The target is the quinol monooxygenase YgiN from Actinomycetospora.

Target sequence: MATAVETTFHGITLTEYDDLLRRLEFRPGGASEPGCLFHFATPTEDGFRGIDVWESTEAFDRFVRERLGPVLEHLGIASPEVRVTEVHNYLIASPDRRGGPVR

Starting nanobody, numbered sequentially along the chain: QVQLQESGGGLVEAGGSLRLSCLGSGLPFSVYTMGWFRQAPGKEREFVASIRGFVRNTNYADSVKGRFTISRDNAKNTVYLQMSSLKPEDTAVYYCAGSLVGQPTVWGQGTQVTVSS

This is the structural model for those sequences.
Amino acid sequence: MATAVETTFHGITLTEYDDLLRRLEFRPGGASEPGCLFHFATPTEDGFRGIDVWESTEAFDRFVRERLGPVLEHLGIASPEVRVTEVHNYLIASPDRRGGPVR
Amino acid sequence: QVQLQESGGGLVEAGGSLRLSCLGSGLPFSVYTMGWFRQAPGKEREFVASIRGFVRNTNYADSVKGRFTISRDNAKNTVYLQMSSLKPEDTAVYYCAGSLVGQPTVWGQGTQVTVSS
């Protein structure tokens, strides 16, 4: 079951967030973690909020355990607030619609 | 379905030690705040210890500080409570709990700890 995840980081700058993504090997507009279907981040008053769609809660849990948690600990970044909900459906408009229908 | 299963309870002499375990299934364990609560006969359930999923900040009730240690192994979906220097006052049913914002709290069925004097 696809999973929506909202992750709110406090006390982090744009530069620190970009460094976090770089260490996780997330590249804007490109490569992502296996099982991560979609990610975007927006600034907040004192940090950043990431919005994700994952293939499953297991995929997200594995990412946190194996990648995100260790990197945050290494960088001394405070634990983010996390909200996890079930995805009922999603639609992604494709700039290139060669491949298929939106469902 | 989300489930928590405690183990490791039993009878122990005062001054002794026990290690409780709690196995979680059906949940994104690594982001849950996990904790232990206890309930002695005729009393309300009380907080014992908690541990966050990400940065593993811990919190303890004053009555157990320095004697109990909470820890977790996210690869095994397990949270532990190491209890040392046990007192008769620690006799209770111990419950594992998991909490995440926007989700109902998950509770285990409990495991009995009895400390004899």

All structures and binding effects described here are computed rather than measured, and they may be mistaken.

Round 1 combines the nanobody swaps F54Y and G102R. F54, in CDR2, lies against the target's helical V64, L68 and L72, loop residues S79 and P80, and strand residue V82, while G102 in CDR3 only grazes target R83. Predicted affinity falls, and the starting design remains the baseline. The variant has no reliable pose to inspect. A hydroxyl may be costly in so nonpolar a site, but the bulky new arginine could also be responsible.

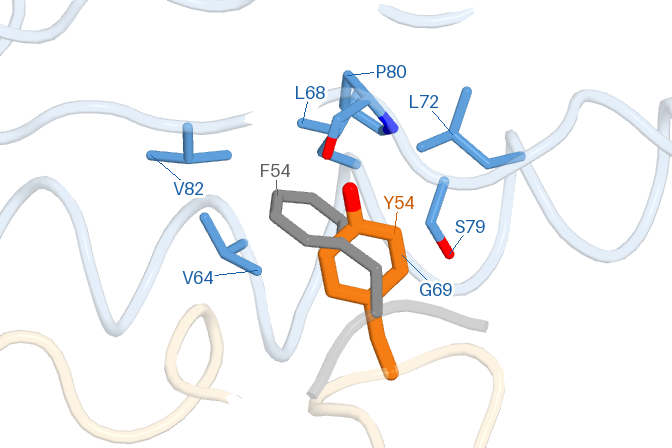
F54Y near target V64, L68, L72, P80 and V82, with the old side chain gray, the new one orange and target residues blue. These views use one predicted model apiece and draw its polar contacts as dashes; the discussion ignores those that don't recur across predictions.

Round 2 tries V31I and V101N. In CDR1, V31 rests on target F60 and V64; in CDR3, V101 brushes target V82 and R83. The pair outperforms the baseline in silico and is carried forward. I31 keeps valine's contacts and also reaches target V82, while N101 lies against target E81 and hydrogen-bonds to the backbone of V82. Elsewhere, the nanobody's P28 meets target D61, and its G53 forms a backbone hydrogen bond to target S79. Fuller hydrophobic packing and an amide suited to an exposed strand could both contribute.

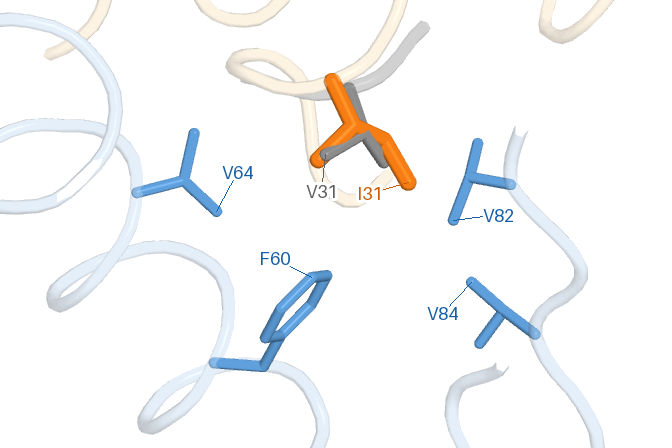
V31I beside target F60, V64, V82 and V84.

Round 3 makes F54N and N101R. F54 occupies the hydrophobic site, now touching target F60 as well, and N101 holds the backbone of target V82. Predicted affinity falls sharply, with no dependable placement of the nanobody. Asparagine probably replaces little of the ring's nonpolar surface, and arginine may be too long to reproduce the strand hydrogen bond.

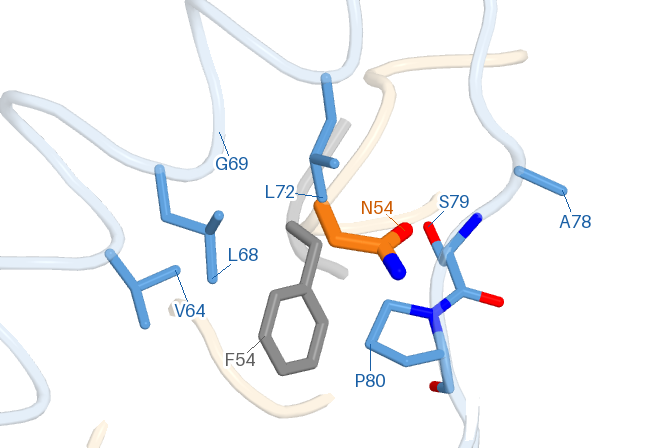
F54N, overlaid on the earlier pose, near target V64, L68, L72 and P80.

In round 4, F29L and I31L put leucine at two CDR1 positions. F29 bonds to target D61 through its backbone, and I31 contacts target F60, V64 and V82. The variant underperforms badly in silico, and its pose is uncertain. Leucine is as hydrophobic as isoleucine but branches differently, so shape may matter at 31. The F29 ring might also support the loop from within.

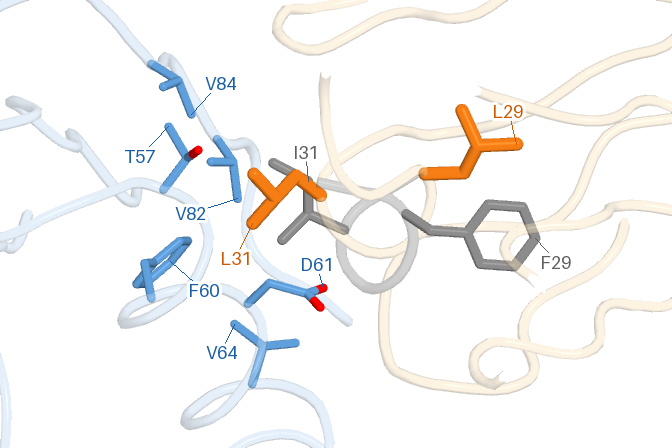
I31L and F29L with target T57, F60, D61, V64 and V82.

F29W and N101Y follow in round 5, replacing the phenylalanine whose backbone meets target D61 and the asparagine beside target E81 and V82. The result is a large fall in predicted affinity. No convincing complex emerges, so the cause is open: tryptophan could distort CDR1, or tyrosine could forfeit the amide's bond to the strand.

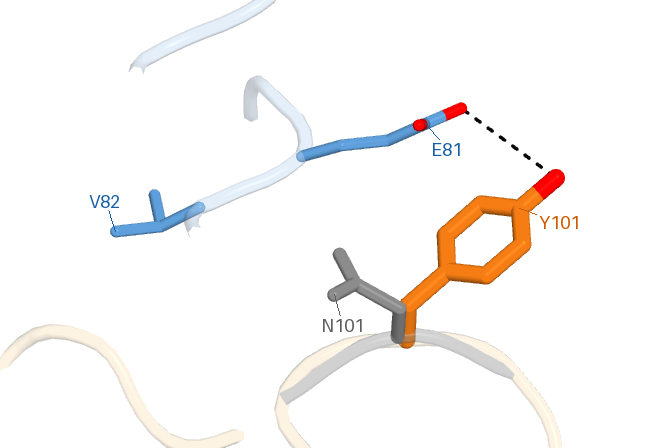
N101Y next to target E81 and V82.

Round 6 pairs S30G with R52Y. S30 hydrogen-bonds to target D61 through both backbone and side chain and leans on target V64 and R65, whereas R52 scarcely reaches target S79. This design underperforms the baseline by a wide margin in silico and finds no settled pose. Glycine removes a hydroxyl and adds flexibility, which plausibly loosens the hold on the helix, though the tyrosine may share the blame.

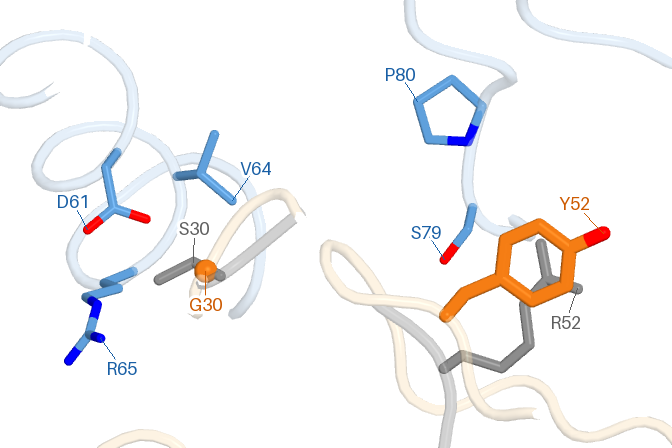
S30G and R52Y with target D61, V64, R65, S79 and P80.

Round 7 introduces F29H and G53S, at residues whose backbones bond to target D61 and S79, respectively. Predicted affinity falls steeply. H29 only skims D61, and S53 makes no lasting contact. The nanobody's I31 loses target V82 and its N101 leaves the strand, although I31 gains contact with target D61 and R52 bonds to the backbone of target P80. The loops appear to shift, perhaps because position 53 needs a backbone conformation that glycine adopts most easily.

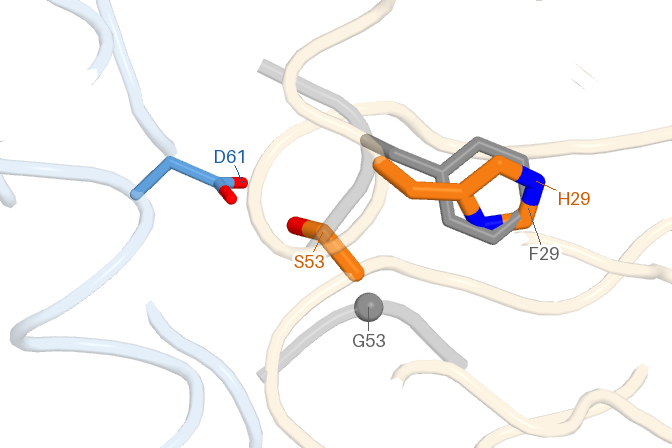
F29H and G53S, shown with target D61.

Round 8 tests I31F together with R52Y. I31 sits against target F60, V64 and V82, and R52 lies at the fringe, by target S79. In silico the pair underperforms heavily, without a trustworthy binding arrangement. A phenyl ring may be too large for the space isoleucine fills. However, R52Y has now appeared in two poor designs, so its effect cannot be set aside.

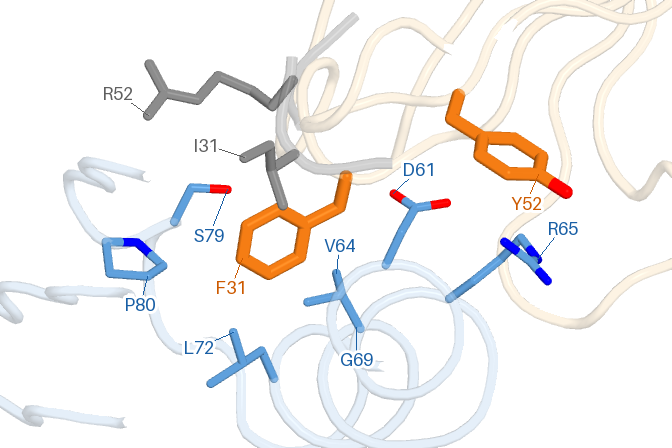
I31F and R52Y near target D61, V64, L72, S79 and P80.

The swaps of round 9 are P28W and F54L. P28 touches T57 and D61 on the target helix, and F54 spans the site from target F60 and L72 across to V82. Predicted affinity falls a long way, and the pose is unresolved. Leucine preserves hydrophobicity but not the broad, flat face of a ring, which this site may require. Exchanging a rigid proline for tryptophan could equally disrupt CDR1.

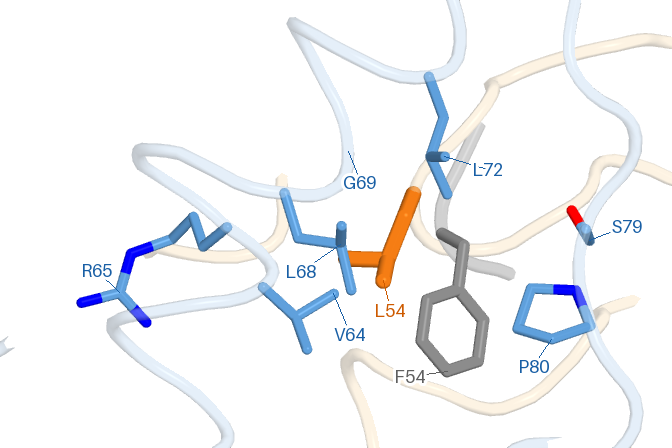
F54L, superimposed on the earlier pose, among target V64, L68, L72, S79 and P80.

Round 10 takes F29L with N101F, again altering the backbone partner of target D61 and the amide that bonds to target V82. The variant greatly underperforms in silico and cannot be placed with confidence. Phenylalanine has no side-chain group for hydrogen bonding, so it would serve a strand edge poorly, but F29L was also present in an earlier large loss.

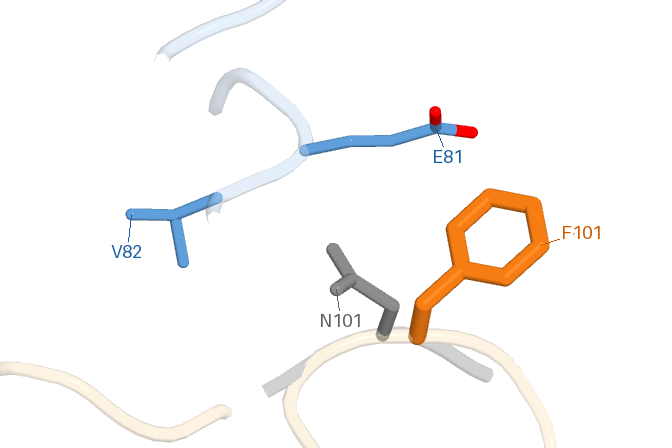
N101F, laid onto the earlier pose, beside target E81 and V82.

Round 11 changes CDR2 with R52K and R56P. R52 has only glancing contact with target S79, while R56 forms a salt bridge with target E73. Predicted affinity rises, and this design becomes the baseline. K52 remains marginal and P56 hardly meets E73, but the nanobody's V55 gains a backbone hydrogen bond to target S79. Its N101 slips off target E81. Proline may hold the loop in a useful shape that repays the lost salt bridge, although its effect is not separated from the lysine's.

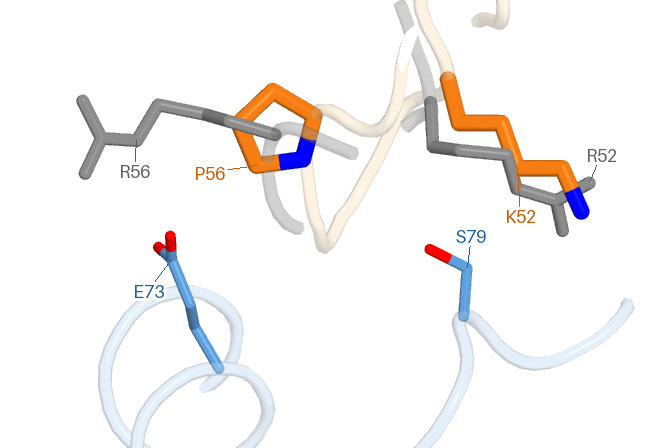
R56P and R52K with target E73 and S79.

In round 12 the swaps are F29D and F54Y. In the current baseline F29 just grazes target D61, and F54 still fills the hydrophobic site. A large fall in predicted affinity follows. D29 stays peripheral, while Y54 leaves phenylalanine's nonpolar partners for target R65, G69 and P70, with a backbone bond to target S79. CDR3 gains contacts at target R83 and V84, but the nanobody's I31, G53 and N74 lose theirs with target V82, S79 and R65, respectively. The displaced ring suggests that the site disfavors a hydroxyl; an aspartate near target D61 may add repulsion.

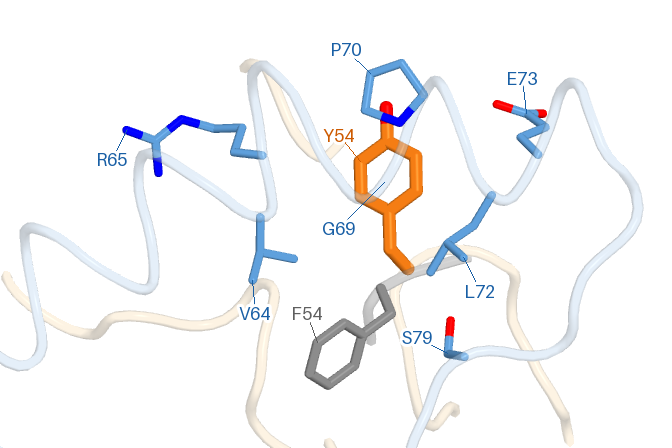
F54Y with target V64, R65, G69, P70, L72 and S79.

Round 13 applies I31V and G53L. I31 contacts target F60, V64 and V82, and the G53 backbone bonds to target S79. The design underperforms markedly in silico. V31 no longer reaches V82, and L53 makes no steady contact. The nanobody's F54 loses target F60 and S79 while gaining G69, its S30 loses target R65, and its L27 picks up target E58 and D61. As with serine, a side chain at 53 may disturb CDR2, here compounded by thinner packing at 31.

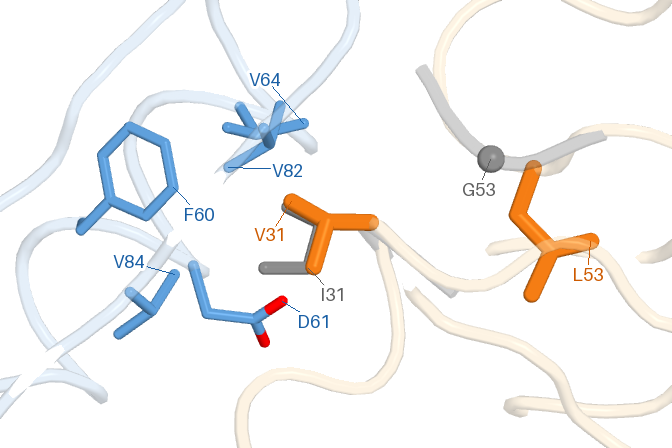
I31V and G53L with target F60, D61, V64, V82 and V84.

Round 14 turns to CDR3 with S99G and L100E. S99 has no stable contact with the target, and L100 rests on target V82. The variant outperforms the baseline in silico and replaces it. E100 lies along target V82 and R83 and hydrogen-bonds to the backbone of V84, while G99 stays out of contact. The nanobody's N101 now packs against target E81 and V82, and its I31 gains a backbone bond to target D61 as the S30 side chain loses its own. Glutamate probably suits the strand because it can accept a backbone hydrogen bond near a positive arginine, and glycine may help the loop reach.

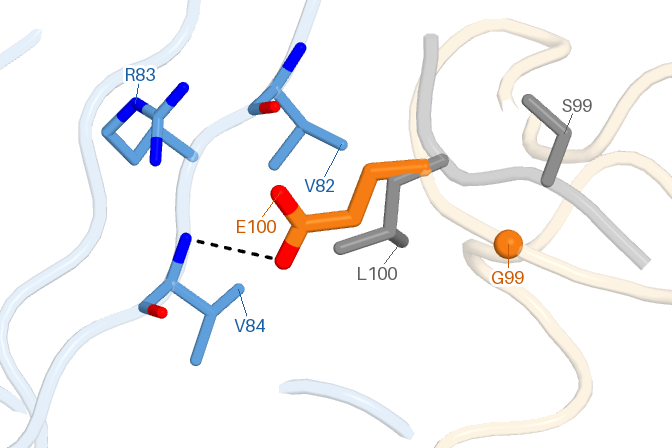
L100E and S99G along target V82, R83 and V84.

Round 15 combines S30G and F54G. S30 sits against target D61, V64 and R65, and F54 bridges the target's helix, loop and strand. Predicted affinity falls drastically, leaving no credible pose. Two glycines strip away contact surface and loosen both loops, and the emptied hydrophobic site is likely a major cost.

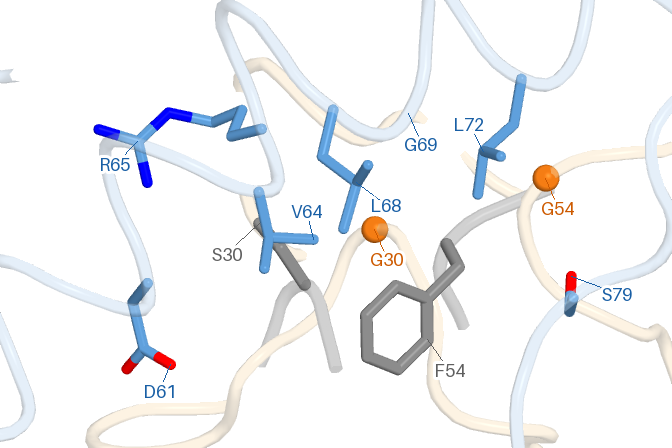
F54G and S30G with target D61, V64, R65, L68, L72 and S79.

Round 16 brings P28T and E100K. P28 rests on target T57 and D61, while E100 runs along target V82 and R83 and bonds to V84. In silico, the variant underperforms severely. T28 retains only T57, and K100 only V82. The nanobody's S30 recovers its side-chain bond to target D61, but its I31 loses the backbone bond there, F54 loses target F60, and N101 stops packing on target V82. Lysine cannot accept a hydrogen bond and may be repelled by target R83, while threonine may leave CDR1 less ordered.

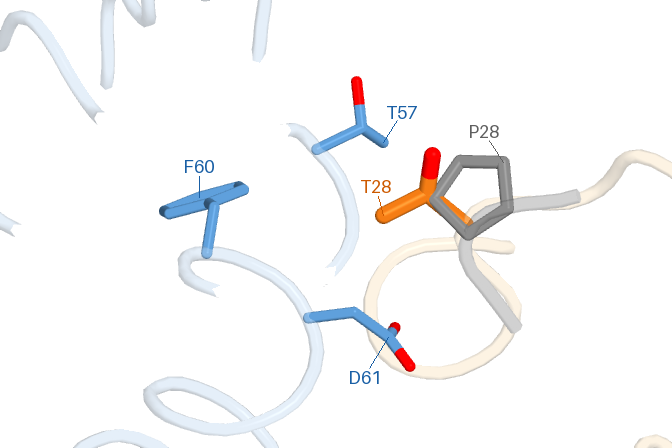
P28T beside target T57, F60 and D61.

Round 17 makes E100L and N101I, replacing the side chains that hydrogen-bond to the backbones of target V84 and V82. Predicted affinity falls, and the baseline stands. L100 touches target V82 and V84, and I101 touches target V82 and R83, but both hydrogen bonds are gone. Nonpolar contact alone seems an incomplete substitute along this strand.

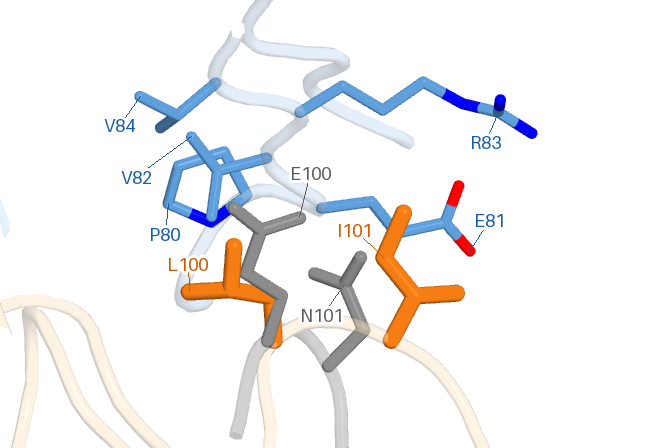
N101I and E100L along target P80, E81, V82, R83 and V84.

The best design overall is that of round 14, which carries V31I, R52K, R56P, S99G, L100E and V101N. It far outperforms the starting nanobody in silico, and its interface is predicted with confidence.

Final sequence: QVQLQESGGGLVEAGGSLRLSCLGSGLPFSIYTMGWFRQAPGKEREFVASIKGFVPNTNYADSVKGRFTISRDNAKNTVYLQMSSLKPEDTAVYYCAGGENGQPTVWGQGTQVTVSS

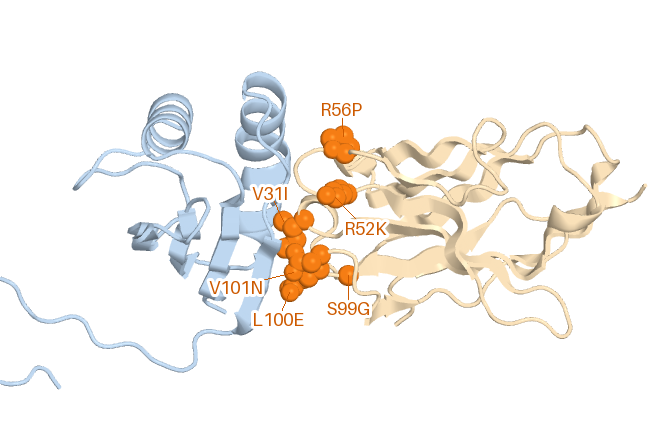
The final complex, with the target pale blue, the nanobody pale orange and side chains that differ from the start as orange spheres.

Because every swap came paired with another, the preferences at single positions are inferences. The predictions favor a hydrophobic center: phenylalanine at nanobody position 54, against target F60, V64, L68, L72, S79, P80 and V82, with isoleucine at 31 on target F60 and V64. Along the target helix they favor keeping the nanobody's P28, F29 and S30, in a loop that presents its backbone to target D61, with framework N74 against target R65. In CDR2, G53 and V55 offer backbone bonds to target S79, and lysine at 52 with proline at 56 is preferred to the two arginines, even without the salt bridge to target E73.

At the target's E81 to V84 strand, the predictions favor polar side chains that bond to the backbone, namely glutamate at nanobody position 100 and asparagine at 101, following a glycine at 99. They argue against smaller or more polar replacements for F54, leucine or a ring at 31, any replacement tried for P28, F29, S30 or G53, tyrosine at 52, and positive or purely hydrophobic side chains at 100 and 101.